Mutating a helical minibinder against a Rhodospirillum rubrum DUF3253 protein

The starting design is a 73-residue minibinder that lays two helices against a helix and several loops of the DUF3253 domain-containing protein from Rhodospirillum rubrum. All structures and effects on binding here are computed predictions, not measurements.

Target: MPRPLPEARLVRETILDLCRAKGGGKTLCPTDIAKALVREGEDWHPYLAPVRREAFALAKAGEIGVFRKGKPIDPGAAHGVIRLGLPVAAPAEAAEGGEAP

Starting design: PPEEESDDEEERRQIRDFYQWALRQIRRLARNGASRASIRYFRRVAREGFAQYGPAAARSAARIERRIRRLEQ

Predicted starting complex, target first:
Amino acid sequence: MPRPLPEARLVRETILDLCRAKGGGKTLCPTDIAKALVREGEDWHPYLAPVRREAFALAKAGEIGVFRKGKPIDPGAAHGVIRLGLPVAAPAEAAEGGEAP
Amino acid sequence: PPEEESDDEEERRQIRDFYQWALRQIRRLARNGASRASIRYFRRVAREGFAQYGPAAARSAARIERRIRRLEQ
């Protein structure tokens, strides 16, 4: 039987750490998070759903952004491949015209 | 352009990888005389994993659920 799934807090912390390490304007996929949660040789497949669930919780709290095809999407309505990253902020040069989700 | 197809191809690749993983788990459970608890745990993991892909994985999810039901016979 696979190991018990990780605690939600650990999953959320890992998402935040990896998004911060990736830096603004860049993204990573839930598979990257799942692989970071397991030890060498451990099966990461069971972790995909927990990662997605916690990512949506973080996005609803405004702590990360969820993206599809490079564009921000509404958390919780997303399906298919998504990417995770730091929240999009309006650029300083485009502050007047900036509309970021 | 290939970038758009690459994202969709990545999705299909991830679904295929997860499906093949699920088949390997089913074969392992069948060989080892799966307990009810092991089958329930695997069903939950599989169901949640395919759900993240939405409709694109519905056929694969249904196929795995059907195989799980055969394990329960």

On the binder's first helix, D17 hydrogen bonds to target H45, F18 leans on that histidine, and W21 covers target D43, H45 and P46. Binder E11 meets target V81. On the second helix, Y41 rests on target P2, V45 on target P46, and Q52 on target R52. Each design modifies the baseline, meaning the best so far, and its mutations carry forward only if it improves on that baseline.

Design 1 makes Q52→I. The glutamine lies against target R52 and forms backbone hydrogen bonds with target R52 and G80. With this mutation, the binder is expected to bind much more tightly, and it becomes the baseline. Isoleucine keeps the R52 packing and the G80 bond while also reaching target L48, so the gain probably comes from burying nonpolar surface against that leucine.

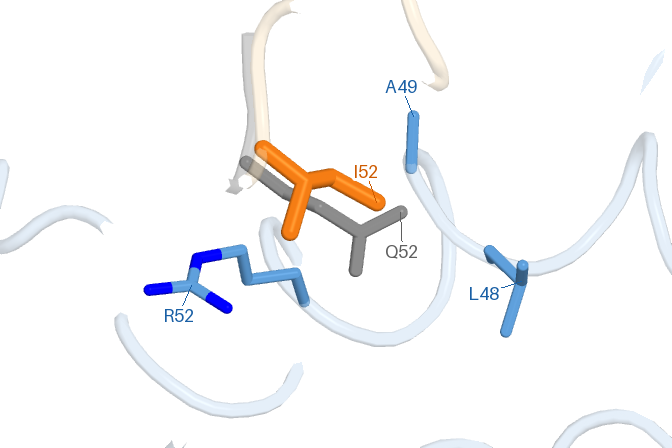
Q52→I, with the old side chain gray, the new one orange, and target L48, A49 and R52 blue. Only one of the repeated predictions is pictured each time, with dashes for its possible hydrogen bonds; some don't hold up in repeat predictions, and the text doesn't count them.

Design 2 combines E3→F, D17→K and A37→Y. Only D17 has a steady partner, target H45. The binder is predicted to underperform the baseline. Y37 picks up target P2, but K17 loses the hydrogen bond. Lysine cannot stand in for aspartate as an acceptor, which may contribute.

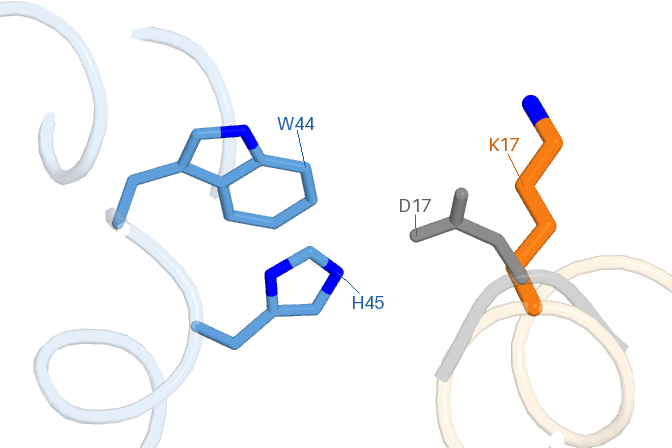
D17→K beside target W44 and H45.

Design 3 makes D7→Y, Q14→I and W21→N. In the baseline, D7 rests on target K69, Q14 grazes target C29 and V81, and W21 covers the patch around target H45. The modelled interaction becomes much weaker. Y7 adds target R68 and V81, while N21 still hydrogen bonds to target D43 but packs only against H45. Losing the broad ring plausibly outweighs the added contacts.

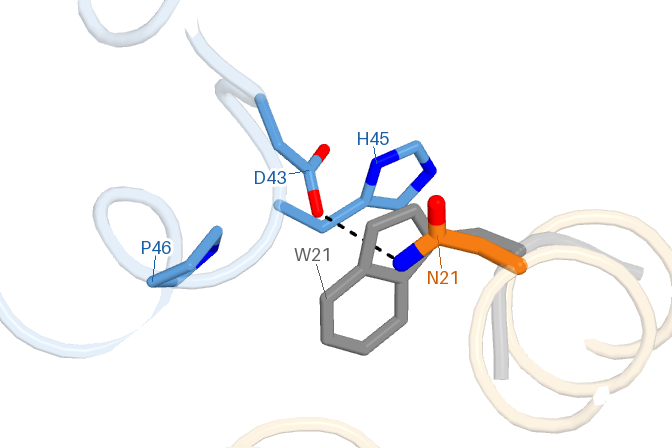
W21→N beside target D43, H45 and P46.

Design 4 tries E4→V, Q14→M and R24→Y, where only Q14 reaches the target, and lightly. On this prediction, binding would be weaker. M14 settles on target V81 and binder D7 gains a salt bridge to target R68, so the contacts do not explain the loss.

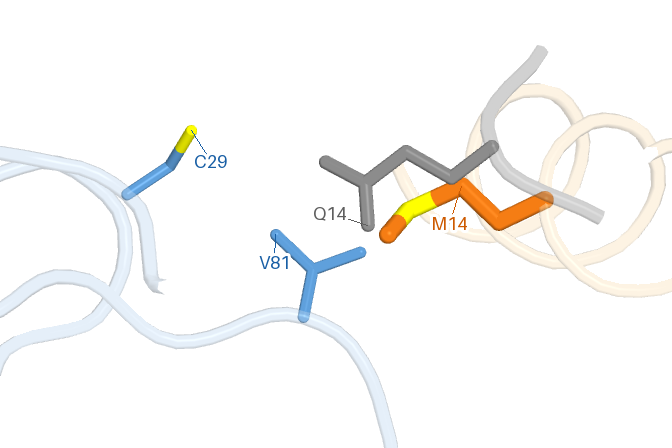
Q14→M near target C29 and V81.

Design 5 is E11→I alone, at a residue lying against target V81. The binder is expected to bind far less tightly. Isoleucine still meets V81, leaving no obvious cause, though its beta-branched shape may suit this helical site poorly.

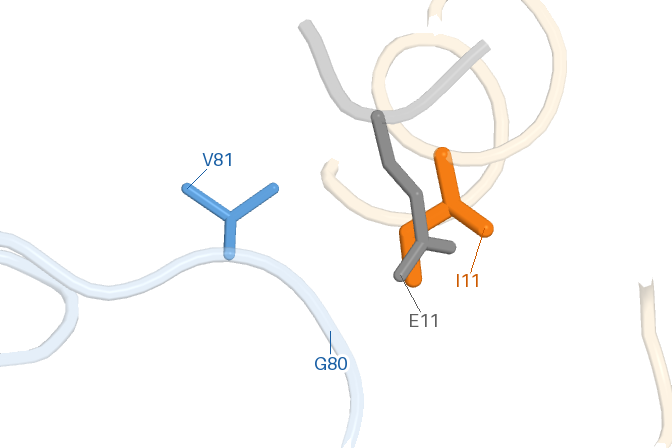
E11→I near target G80 and V81.

Design 6 brings D17→V, S38→V and G54→Y. D17 bonds to target H45, while S38 and G54 skim target M1 and H79, respectively. The prediction falls far below the baseline, and the binder cannot be placed reliably. Valine's inability to hydrogen bond through its side chain is one possible cause, and losing a flexible loop glycine is another.

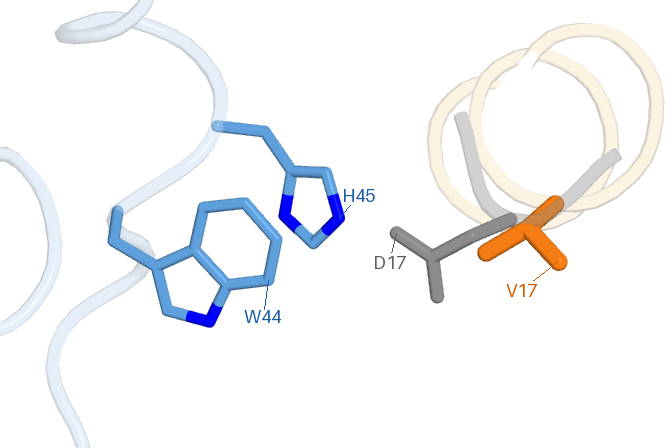
D17→V laid onto the baseline pose, beside target W44 and H45.

Design 7 makes D7→E, lengthening the acid that rests on target K69. The computed interaction is about as strong as before, so the baseline keeps D7. Glutamate offers K69 the same charge and similar packing, which probably explains the tie.

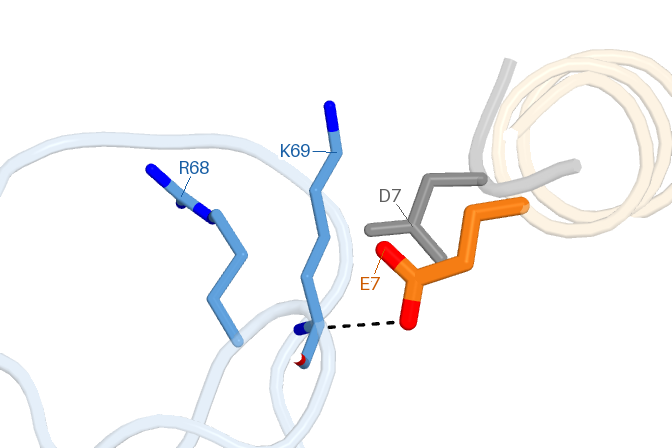
D7→E near target R68 and K69.

Design 8 combines E10→G, A37→K and Y41→F. E10 touches target V81, A37 has no steady partner, and Y41 sits on target P2 while hydrogen bonding to the target R3 backbone. Predicted binding is much weaker. F41 adds target L5 but loses the hydrogen bond, and G10 leaves V81. New packing elsewhere, on target G80 and A49, does not compensate. The missing hydroxyl or glycine's tendency to loosen helices could be responsible.

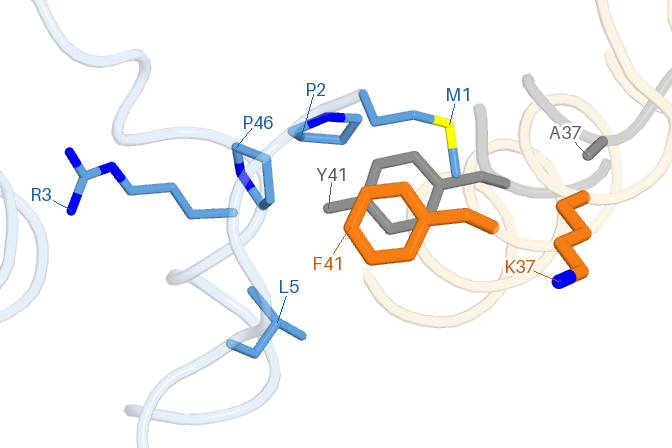
Y41→F and A37→K with target P2, R3 and L5.

Design 9 makes D7→F, D17→H and V45→E, whose original partners are target K69, H45 and P46, respectively. The binder is expected to hold far less tightly. No dependable binding mode emerges, but putting a charge against the nonpolar proline ring is a reasonable suspect.

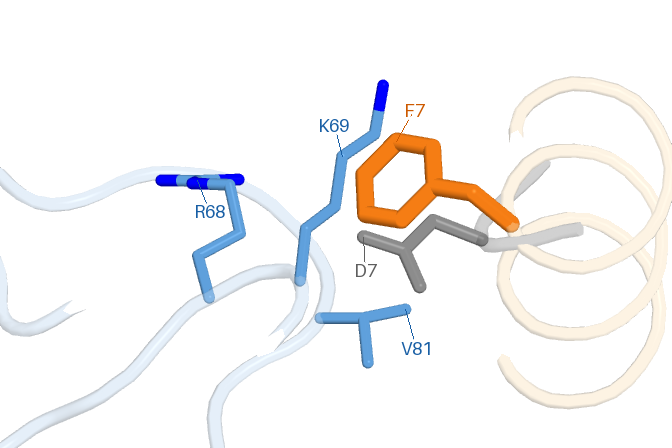
D7→F with target R68, K69 and V81.

Design 10 tries E11→T, W21→H and V45→H. E11 meets target V81, and W21 and V45 share target P46. In the calculation it badly underperforms the baseline, and its placement is uncertain. Making both neighbors of that proline more polar may undo the patch, and threonine puts another beta-branched residue at binder position 11.

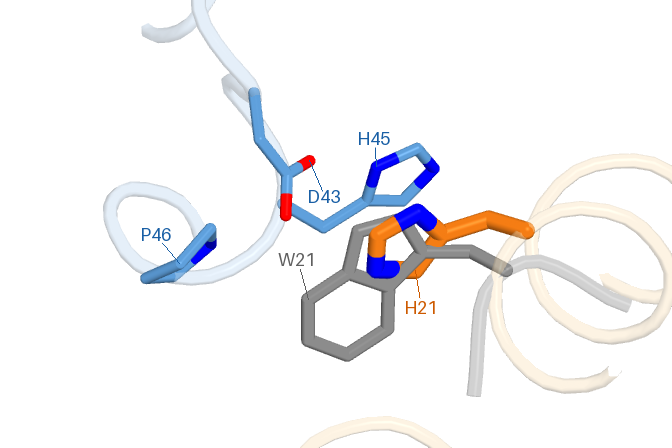
W21→H beside target D43, H45 and P46.

Design 11 carries D7→V, D17→W and G54→Q, changing the contact with target K69, the bond to target H45 and a glancing touch on target H79. The modelled interaction is far weaker. V7 keeps K69, Q54 has no lasting contact, and W17 lies on target W44. That packing may be a poor exchange for the hydrogen bond.

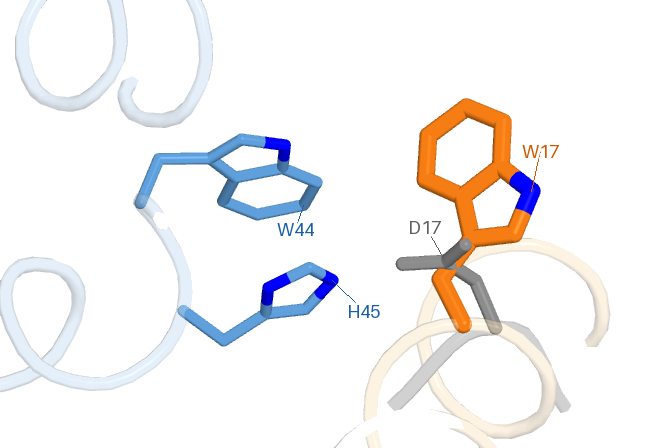
D17→W beside target W44 and H45.

Design 12 makes E4→Y, D7→E and I52→T. E4 has no steady partner, D7 meets target K69, and I52 engages target L48, R52 and G80. On this prediction, binding would weaken. Y4 and E7 both contact K69, but T52 gives up L48 and the G80 bond, sitting on target A49 and R52. The smaller, more polar threonine probably surrenders what isoleucine gained.

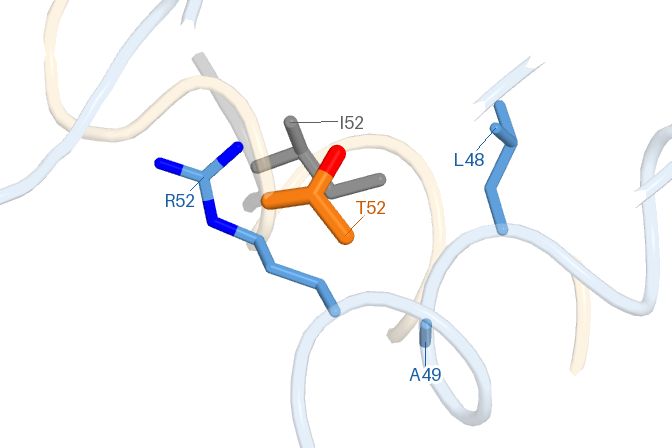
I52→T with target L48, A49 and R52.

Design 13 combines E10→W, W21→Q and A37→F. E10 lies on target V81, W21 covers the target H45 patch, and A37 has no regular contact. Much looser binding is expected, with no trustworthy pose to inspect. Removing the ring at binder position 21 may again matter, though the two added aromatics could too.

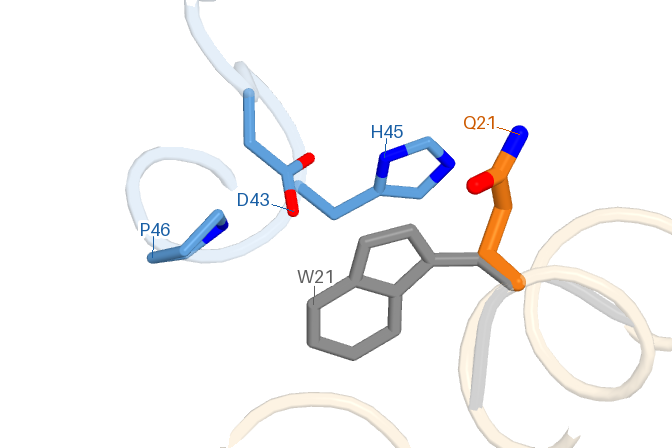
W21→Q laid onto the baseline pose, beside target D43, H45 and P46.

Design 14 brings E10→Q, D17→N and G54→I, at residues that respectively rest on target V81, bond to H45 and brush H79. The binder is predicted to trail the baseline. N17 keeps the hydrogen bond, Q10 only grazes V81, and I54 still brushes H79. A neutral amide may partner the histidine less well than aspartate, but that change is not isolated.

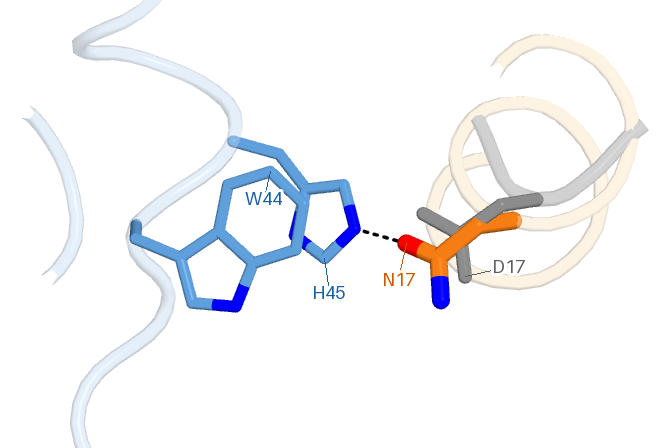
D17→N beside target W44 and H45.

Design 15 makes E4→R, V45→M and A51→M. E4 lacks a steady contact, V45 sits on target P46, and A51 skims target H79. The computed interaction is much weaker. The contacts hardly change and offer no explanation.

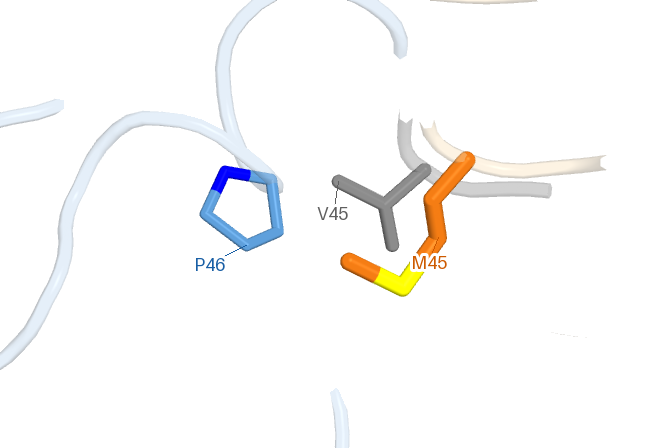
V45→M beside target P46.

Design 16 tries D7→E, E10→A and W21→Y, at residues lying on target K69, V81 and the H45 patch, respectively. On this prediction, binding would be stronger, and all three enter the baseline. E7 adds a hydrogen bond to the K69 backbone, and A10 only grazes V81. Y21 loses the bond to target D43 but still covers D43, H45 and P46, suggesting that aromatic coverage matters more than that bond. No single mutation can take the credit, and D7→E alone made little difference.

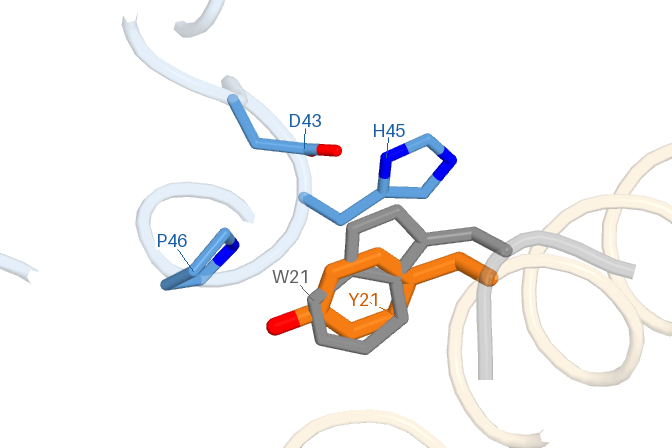
W21→Y beside target D43, H45 and P46.

Design 17 combines E4→G, E7→D and E11→M. E4 has no steady partner, E7 bonds to the target K69 backbone, and E11 rests on target V81. The binder is expected to bind more tightly, and becomes the baseline. D7 keeps the K69 packing without the bond, M11 lightly touches target G80 and V81, and binder A51 gains a backbone hydrogen bond to target H79. The binder may settle differently against that loop, though which mutation allows this is unclear.

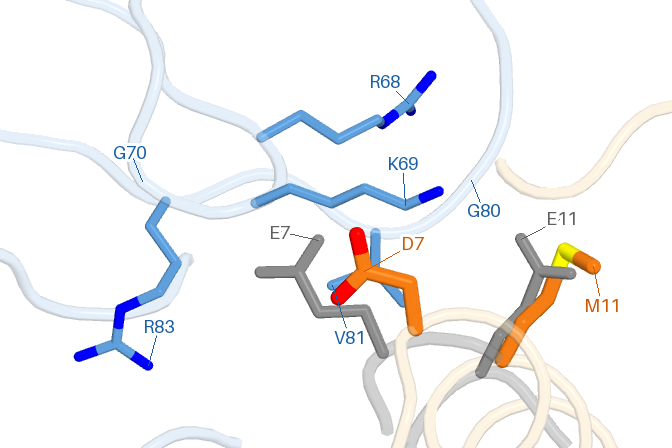
E7→D and E11→M with target R68, K69, G80 and V81.

Design 17 is the best overall, with predicted binding far stronger than at the start. It carries E4→G, E10→A, E11→M, W21→Y and Q52→I, with position 7 back to aspartate. Its interface is confidently modelled and includes a salt bridge from binder R24 to target D43.

Final design: PPEGESDDEAMRRQIRDFYQYALRQIRRLARNGASRASIRYFRRVAREGFAIYGPAAARSAARIERRIRRLEQ

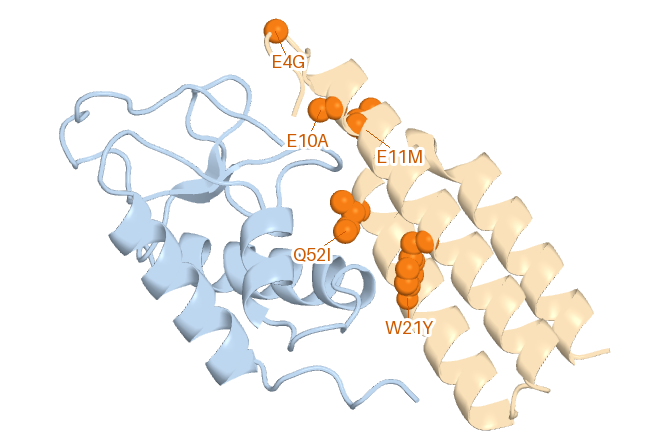
The final complex, with the target pale blue, the binder pale orange, and side chains that differ from the start as orange spheres.

Against this target, the predictions most clearly favor a hydrophobic isoleucine at binder position 52, reaching target L48 and R52. Evidence from combined mutations also favors a large aromatic at binder position 21 over target D43, H45 and P46, aspartate at 17 for target H45, a compact valine at 45 on target P46, and tyrosine at 41 by target P2. Binder position 7 accepts either acid beside target K69, while 11 accepts flexible methionine but not isoleucine. The predictions discourage smaller polar residues at 21, polar ones at 52, and larger or charged ones at 45, and extra contacts at the edge do not appear to repay losses at these central positions.